Client: What is the target, and where is its site?

Consultant: It is a restriction endonuclease from Oscillospiraceae, possibly just one domain. The site spans a helix and the neighbouring strands and loops.

Client: The target sequence is MEDLKNTVAELENEHNREKQIKLLQKISELLITDYAINACGVVIEPLWVEAYYFHKGKFEDFNDHRKSKQKDGFGKLYLHTEKKISQSNRLGGVDIVMSLGDYYLSFLIKNSLIGGKFCKQVELNAILSQKEYSFENPDNVLVELKRNHKVFFTKRIGLTKESFKDENLAALPIDLLKNYPFKFKERTAFEYIEEYRKTHCESECIKECKNILGYVPKKFFNLP

The starting minibinder is MKIFPGVEDGKLYFFIFFDKGNSSSLPKPIIFPDYDEDLSEEELDKLMEKELKKVEKIAKKLQ

Structure prediction before any mutation:
């Protein structure tokens, strides 16, 4: 827990955009590799998370919905429970709130594992809602659960505002890409391979592509 | 019975939980096939409301 709180405290005082992005990525990585959430008698392992941060005068991401509960307490889950999409762009979403002060910092859990089973965000919301998770009296705890994953950072999905839309504020375990029905598998694999290619030869890239995707699309390598 | 609606990946999801104990930890949703992603949020709200009524009828028959 200390490493999460220390990283959030550092982010809170950081003004440089590039350093802020790296700190957001570090928090996302820790949530994927070092922690799980024990809530309502289930253990939730984040797989794909999206960072949302709005700190007036320091980092103003207008894609953050800035609901009061998205800044009300470190470690709480916020379930998007509005009944109409016009009241929330995240109907059926689940955030983990990570703010330590008067600013908005939360991580949307796009995909997760419960009992080894892949869950979409709307499924996670439904499970926690059915179990009557209470934001006012939360029963959830962040627990340490170390997992040896290679985390890849990519763009968030479905943004309606221009602020920070091109920043790599989403995170996922690229080594598990083939294991679960992640959306945009080939696009994500291609992005990763293009970065990997900067320091590896063609044969190494082909091997890594097969490792993460489970097959080798010819279009990635301009081969027949 | 409780029904929890959601919207993800261009689809409507309706997770149904019945009052009688089901030992399965994960519900099986009723999924509305792809909708027009160009629909406004207000149009999606109307669609969601309409489909929820259909799902409620189906769920009552399964109960």
């Amino acid at each position: 827990m200390e490493d999460l709180k220390n990283t959030v405290a550092e982010l809170e005082n950081e003004h440089n955009r590039e350093k802020q992005i790296k700190l957001l990525q570090k928090i996302s990585e820790l949530l994927i590799t070092d922690y799980a959430i024990n809530a309502c008698g289930v253990v939730i392992e984040p797989l794909w998370v999206e960072a949302y941060y709005f700190h007036k005068g320091k980092f103003e991401d207008f894609n953050d919905h800035r609901k009061s509960k998205q800044k009300d307490g470190f470690g709480k889950l916020y379930l998007h429970t509005e009944k109409k999409i016009s009241q929330s762009n995240r109907l059926g979403g689940v955030d983990i709130v990570m703010s330590l002060g008067d600013y908005y910092l939360s991580f949307l859990i796009k995909n997760s594992l419960i009992g080894g089973k892949f869950c979409k965000q709307v499924e996670l919301n439904a499970i926690l809602s059915q179990k009557e998770y209470s934001f006012e009296n939360p029963d959830n705890v962040l627990v340490e659960l170390k997992r040896n994953h290679k985390v890849f950072f990519t763009k968030r999905i479905g943004l309606t505002k221009e602020s920070f839309k091109d920043e790599n504020l989403a995170a996922l375990p690229i080594d598990l890409l083939k294991n679960y029905p992640f959306k945009f598998k080939e696009r994500t694999a291609f992005e990763y391979i293009e970065e990997y290619r900067k320091t590896h030869c063609e044969s190494e890239c082909i091997k890594e592509c097969k490792n993460i995707l489970g097959y080798v699309p010819k279009k990635f390598f301009n081969l027949p | 019975m409780k029904i929890f609606p959601g919207v993800e990946d261009g689809k409507l999801y309706f997770f149904i939980f019945f009052d009688k104990g089901n030992s399965s930890s994960l519900p099986k949703p009723i999924i509305f096939p792809d909708y027009d992603e160009d629909l406004s949020e207000e149009e999606l709200d109307k669609l969601m409301e309409k489909e929820l009524k259909k799902v409620e009828k189906i769920a009552k028959k399964l109960q």

How should I read the outcomes?

Consultant: All structures and effects are computed predictions, not measurements. Each round is compared with the incumbent, the best design so far.

Client: Is E8K with L44V a gain, a loss or neutral?

Consultant: A large predicted loss. Binder Glu8 originally hydrogen-bonds to the backbone of target Gln121 and Val122, while binder Leu44 rests on target Ile85. The variant has no reliable pose. Lysine may be repelled by target Lys120, but neither replacement is tested alone.

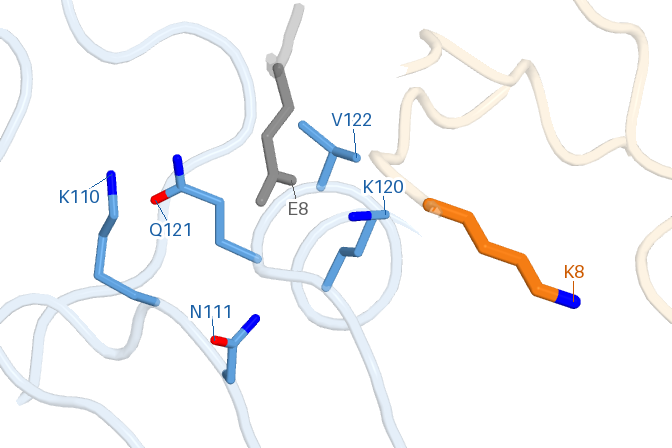
E8K, overlaid on the earlier pose near target Lys120, Gln121 and Val122, with the old side chain gray, the new orange and target residues blue. In every panel, a dashed line is a polar contact in that particular model; the text counts only contacts that most of the models share.

Client: What do V7T and L26F do to the interaction?

Consultant: They are predicted to tighten it, and both carry forward. In a binder loop, Leu26 reaches only target Ile127, whereas Phe26 also meets Ile114, Lys117, Phe118, Cys119 and Glu123. The broad ring plausibly covers this partly hydrophobic patch better. Binder position 7 only grazes the target either way, though its share cannot be separated.

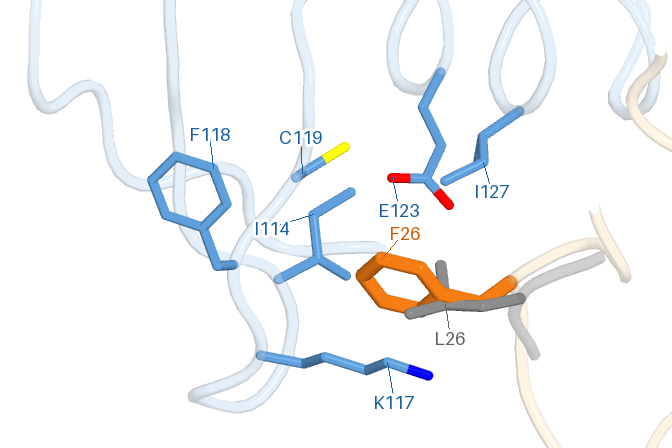
L26F beside target Ile114, Phe118 and Ile127.

Client: What happens with F26L and P27E?

Consultant: Predicted binding deteriorates. Binder Leu26 keeps only target Glu123, and binder Glu27 loses proline's contacts with target Glu123 and Ile127. Ring area and loop rigidity may both matter.

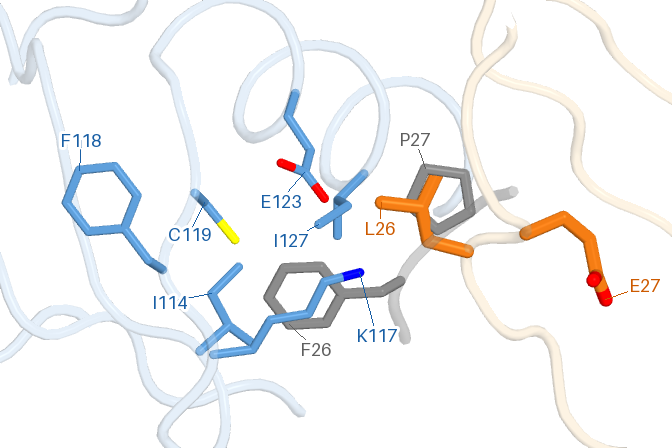
F26L and P27E near target Glu123 and Ile127.

Client: How would you label F15W with L44V?

Consultant: A large modelled loss. On the binder's second strand, Phe15 lies against target Val122, Glu123 and Ala126; tryptophan loses Val122, perhaps through excess bulk. Binder position 44 still just brushes target Arg90, but binder Met48 loses that arginine. Either replacement could be responsible.

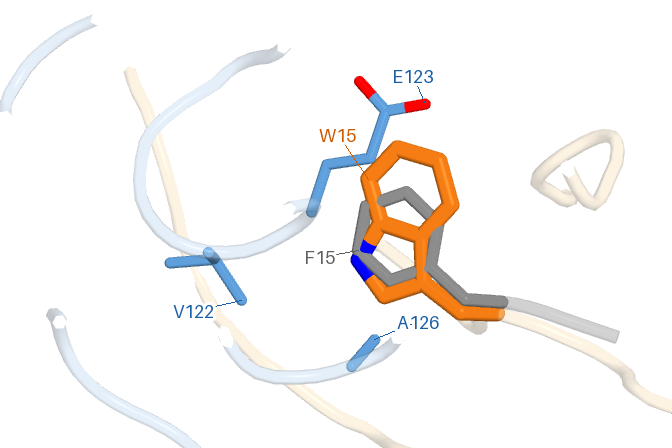
F15W beside target Val122, Glu123 and Ala126.

Client: What does K20N do?

Consultant: It loosens the predicted interaction. Neither side chain at this binder loop position touches the target steadily, so the contacts offer no explanation.

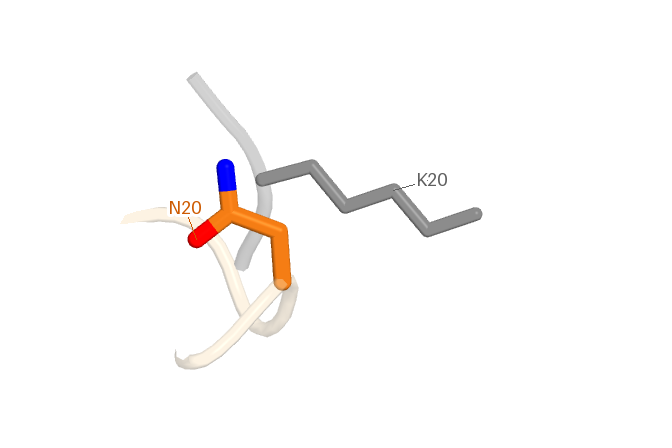
K20N, with no target residue close enough to draw.

Client: What if the binder carries E41Q and E49K?

Consultant: Binding is expected to weaken. On the binder's helix, Glu41 forms a salt bridge with target Arg90, despite lying near target Glu82. Neutral glutamine gives up that bridge, and binder Lys49 loses glutamate's hydrogen bond to target Ser86. This suggests acids suit that face.

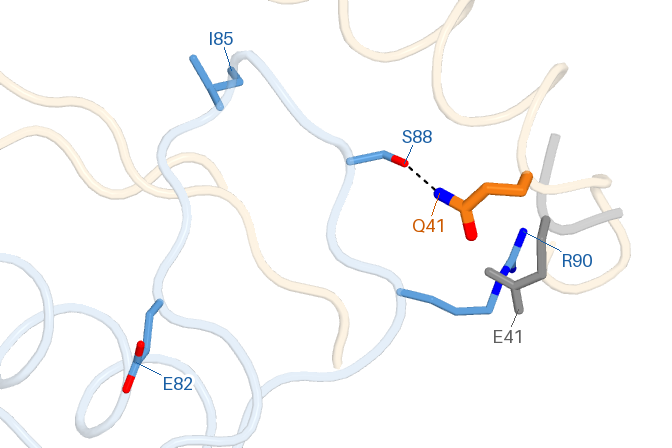
E41Q near target Glu82, Ser88 and Arg90.

Client: Where do E8D and F26Y fall?

Consultant: They make a large predicted loss. The shorter binder Asp8 still hydrogen-bonds to target Gln121, but lacks glutamate's bonds to the Gln121 and Val122 backbone. Binder Tyr26 loses target Phe118, Cys119 and Glu123, perhaps because its hydroxyl is hard to accommodate.

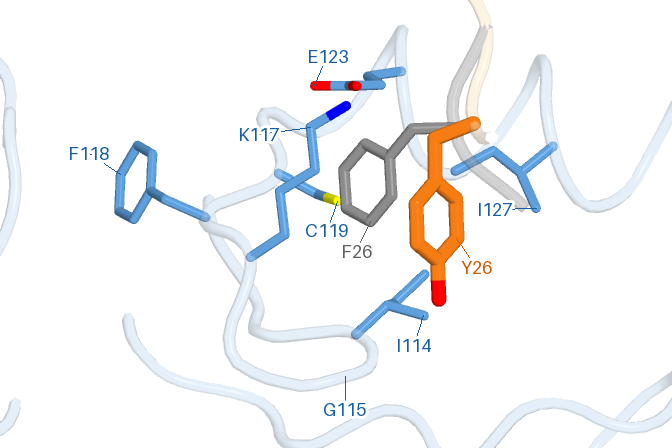
F26Y near target Ile114, Lys117 and Ile127.

Client: How does G6Y affect the interaction?

Consultant: The prediction is a much looser one. Gly6, in the binder's first strand, skims target Leu91 and Val122. With tyrosine, no dependable pose emerges, suggesting little room for a ring.

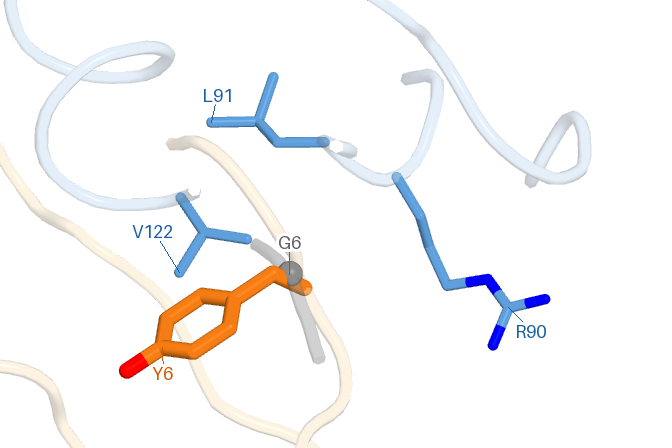
G6Y beside target Arg90, Leu91 and Val122.

Client: What happens with F4M and F15I?

Consultant: Modelled binding declines. Binder Met4 retains phenylalanine's contacts with target Leu91, Ala126, Ser129 and Gln130, but binder Ile15 keeps only target Ala126. Binder Lys2 also loses its salt bridge to target Glu132. Reduced coverage of the target helix is a plausible cause.

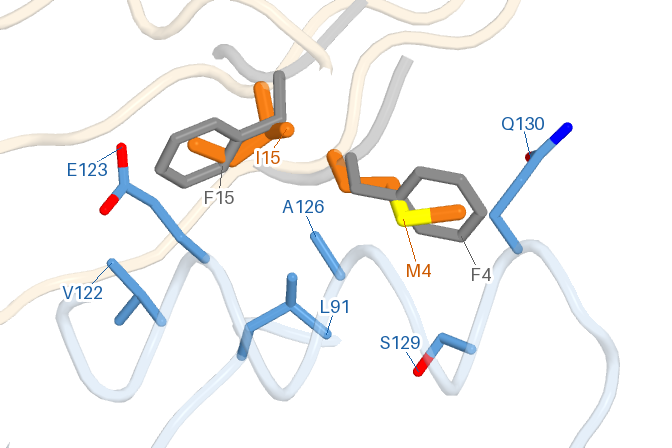
F4M and F15I near target Leu91, Val122 and Ala126.

Client: Gain, loss or neutral for D45E with E49D?

Consultant: A predicted loss. Binder Asp45 pairs with target Arg90, whereas glutamate merely grazes target Lys83, Lys84 and Ile85. Binder Asp49 still hydrogen-bonds to target Ser86, through that residue's backbone. Charge is unchanged, so reach seems to matter.

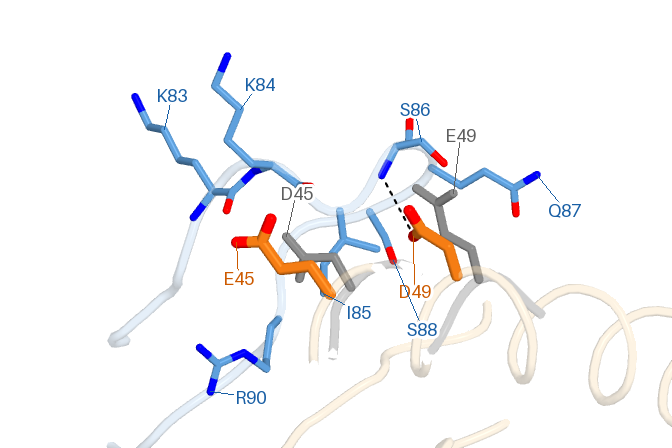
D45E and E49D near target Lys84, Ser86 and Arg90.

Client: What do P27Y and D45Q do?

Consultant: They sharply loosen the modelled interaction. Binder Tyr27 loses proline's hold on target Glu123 and Ile127, and binder Gln45 forfeits the salt bridge to target Arg90. The pose shifts, and binder Phe4 and Pro5 lose target Leu91, possibly because both anchors are gone.

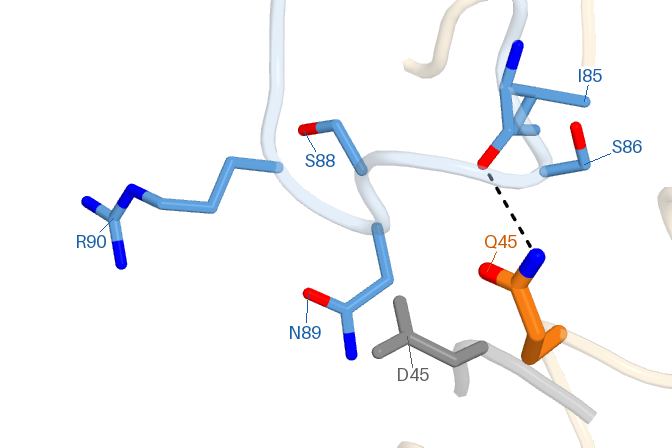
D45Q near target Ile85 and Arg90.

Client: And if the binder carries T7Y and P27N?

Consultant: Predicted binding worsens. Unlike threonine, binder Tyr7 presses against target Ile85, Asn89 and Leu91, adding a backbone hydrogen bond to Leu91. But binder Asn27 has no lasting contact, and binder Phe26 loses target Ile114, Lys117 and Cys119. Proline may help position its aromatic neighbour.

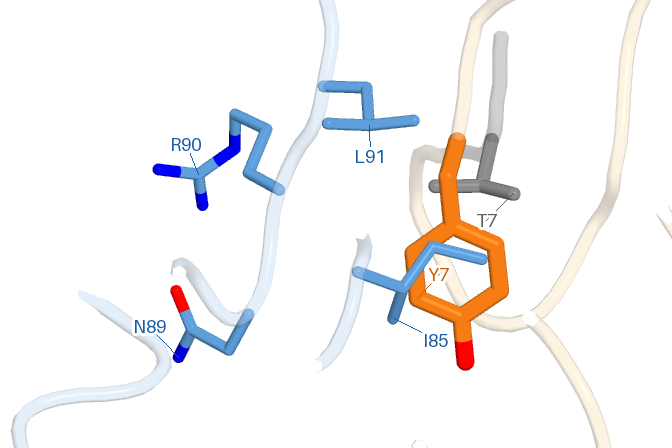
T7Y beside target Ile85, Asn89 and Leu91.

Client: How do you label L12I with D38S?

Consultant: Neutral in the prediction, so the incumbent stays. Neither binder position, one in a strand and one in a loop, engages the target before or after.

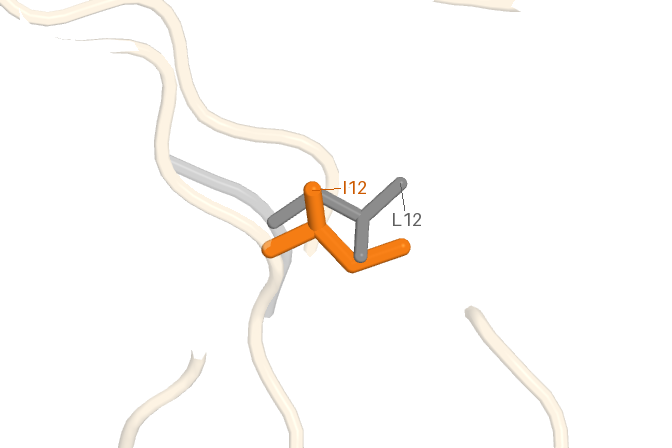
L12I, with no target residue in drawing range.

Client: What do S25P and P29L do?

Consultant: They tighten the predicted interaction and join the incumbent. Like serine, binder Pro25 brushes target Val42, Ile127 and Lys131, and now Ile114 too. Binder position 29 stays off the target, while binder Thr7 gains a backbone hydrogen bond to target Leu91. Proline may stiffen the loop, but the credit cannot be divided.

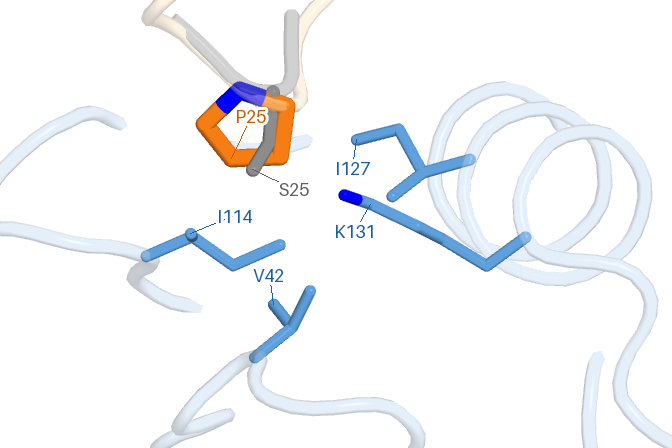
S25P near target Val42, Ile114, Ile127 and Lys131.

Client: What happens with P33I?

Consultant: Binding is expected to improve, and the replacement is kept. Neither residue, on the binder's third strand, contacts the target steadily, yet binder Pro25 now settles against target Val42. Isoleucine suits strands better than proline, so the benefit may come through the fold.

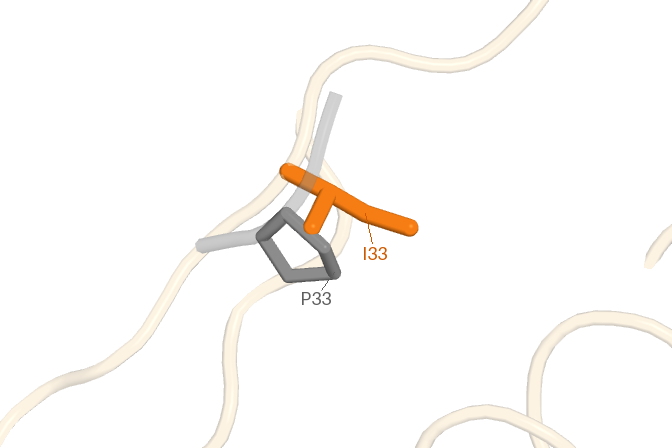
P33I, with no target residue near enough to show.

Client: Is F14Y with F32S a gain, a loss or neutral?

Consultant: Neutral, as modelled, and the incumbent stands. Both binder strand positions remain clear of the target. Binder Thr7 gains a hydrogen bond to target Arg90 without evident benefit.

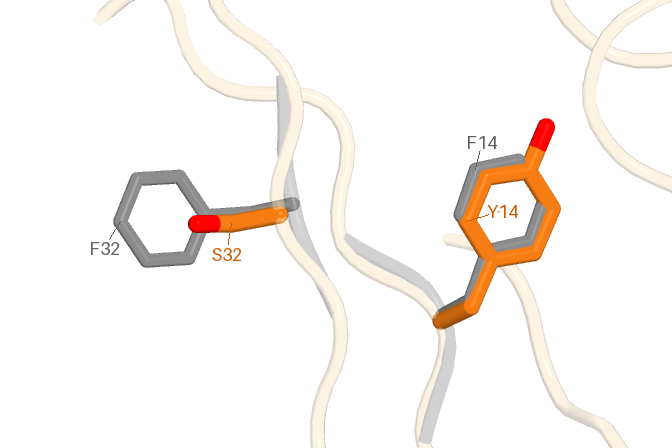
F14Y and F32S, with no target residue close enough to draw.

Client: What do T7E and P25V do?

Consultant: They loosen the predicted interaction. Binder Glu7 gains a salt bridge to target Arg90 but loses the backbone bond to target Leu91. Binder Val25 keeps target Val42 and adds Lys131. The lost bond or a more flexible loop may outweigh these additions.

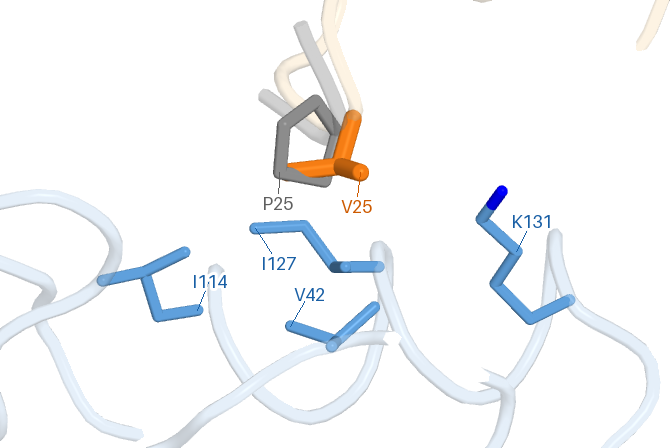
P25V near target Val42 and Lys131.

Client: Which design is best overall?

Consultant: The one carrying V7T, S25P, L26F, P29L and P33I, predicted to bind far better than the start: MKIFPGTEDGKLYFFIFFDKGNSSPFPKLIIFIDYDEDLSEEELDKLMEKELKKVEKIAKKLQ

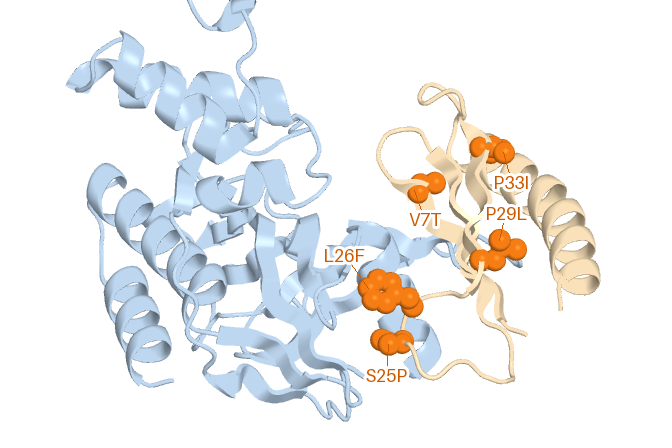
The final complex, target pale blue and binder pale orange, with side chains that differ from the start as orange spheres.

Client: What does this target want from a binder?

Consultant: The predictions favor phenylalanines at binder positions 4, 15 and 17 along the target helix, and at 26 against target Ile114 and Ile127, flanked by prolines. They favor a first strand that hydrogen-bonds to target Leu91, with Gly6 kept small and Glu8 reaching the backbone of target Gln121 and Val122. Binder Glu41 and Asp45 supply the acids for target Arg90, and isoleucine is preferred to proline at binder position 33.

They argue against a bulky residue at binder position 6 and against replacing Lys20. With less certainty, since those replacements come in pairs, they discourage shortening Leu44, losing Phe15, Phe26 or Pro27, and altering the length or charge of the interface acids.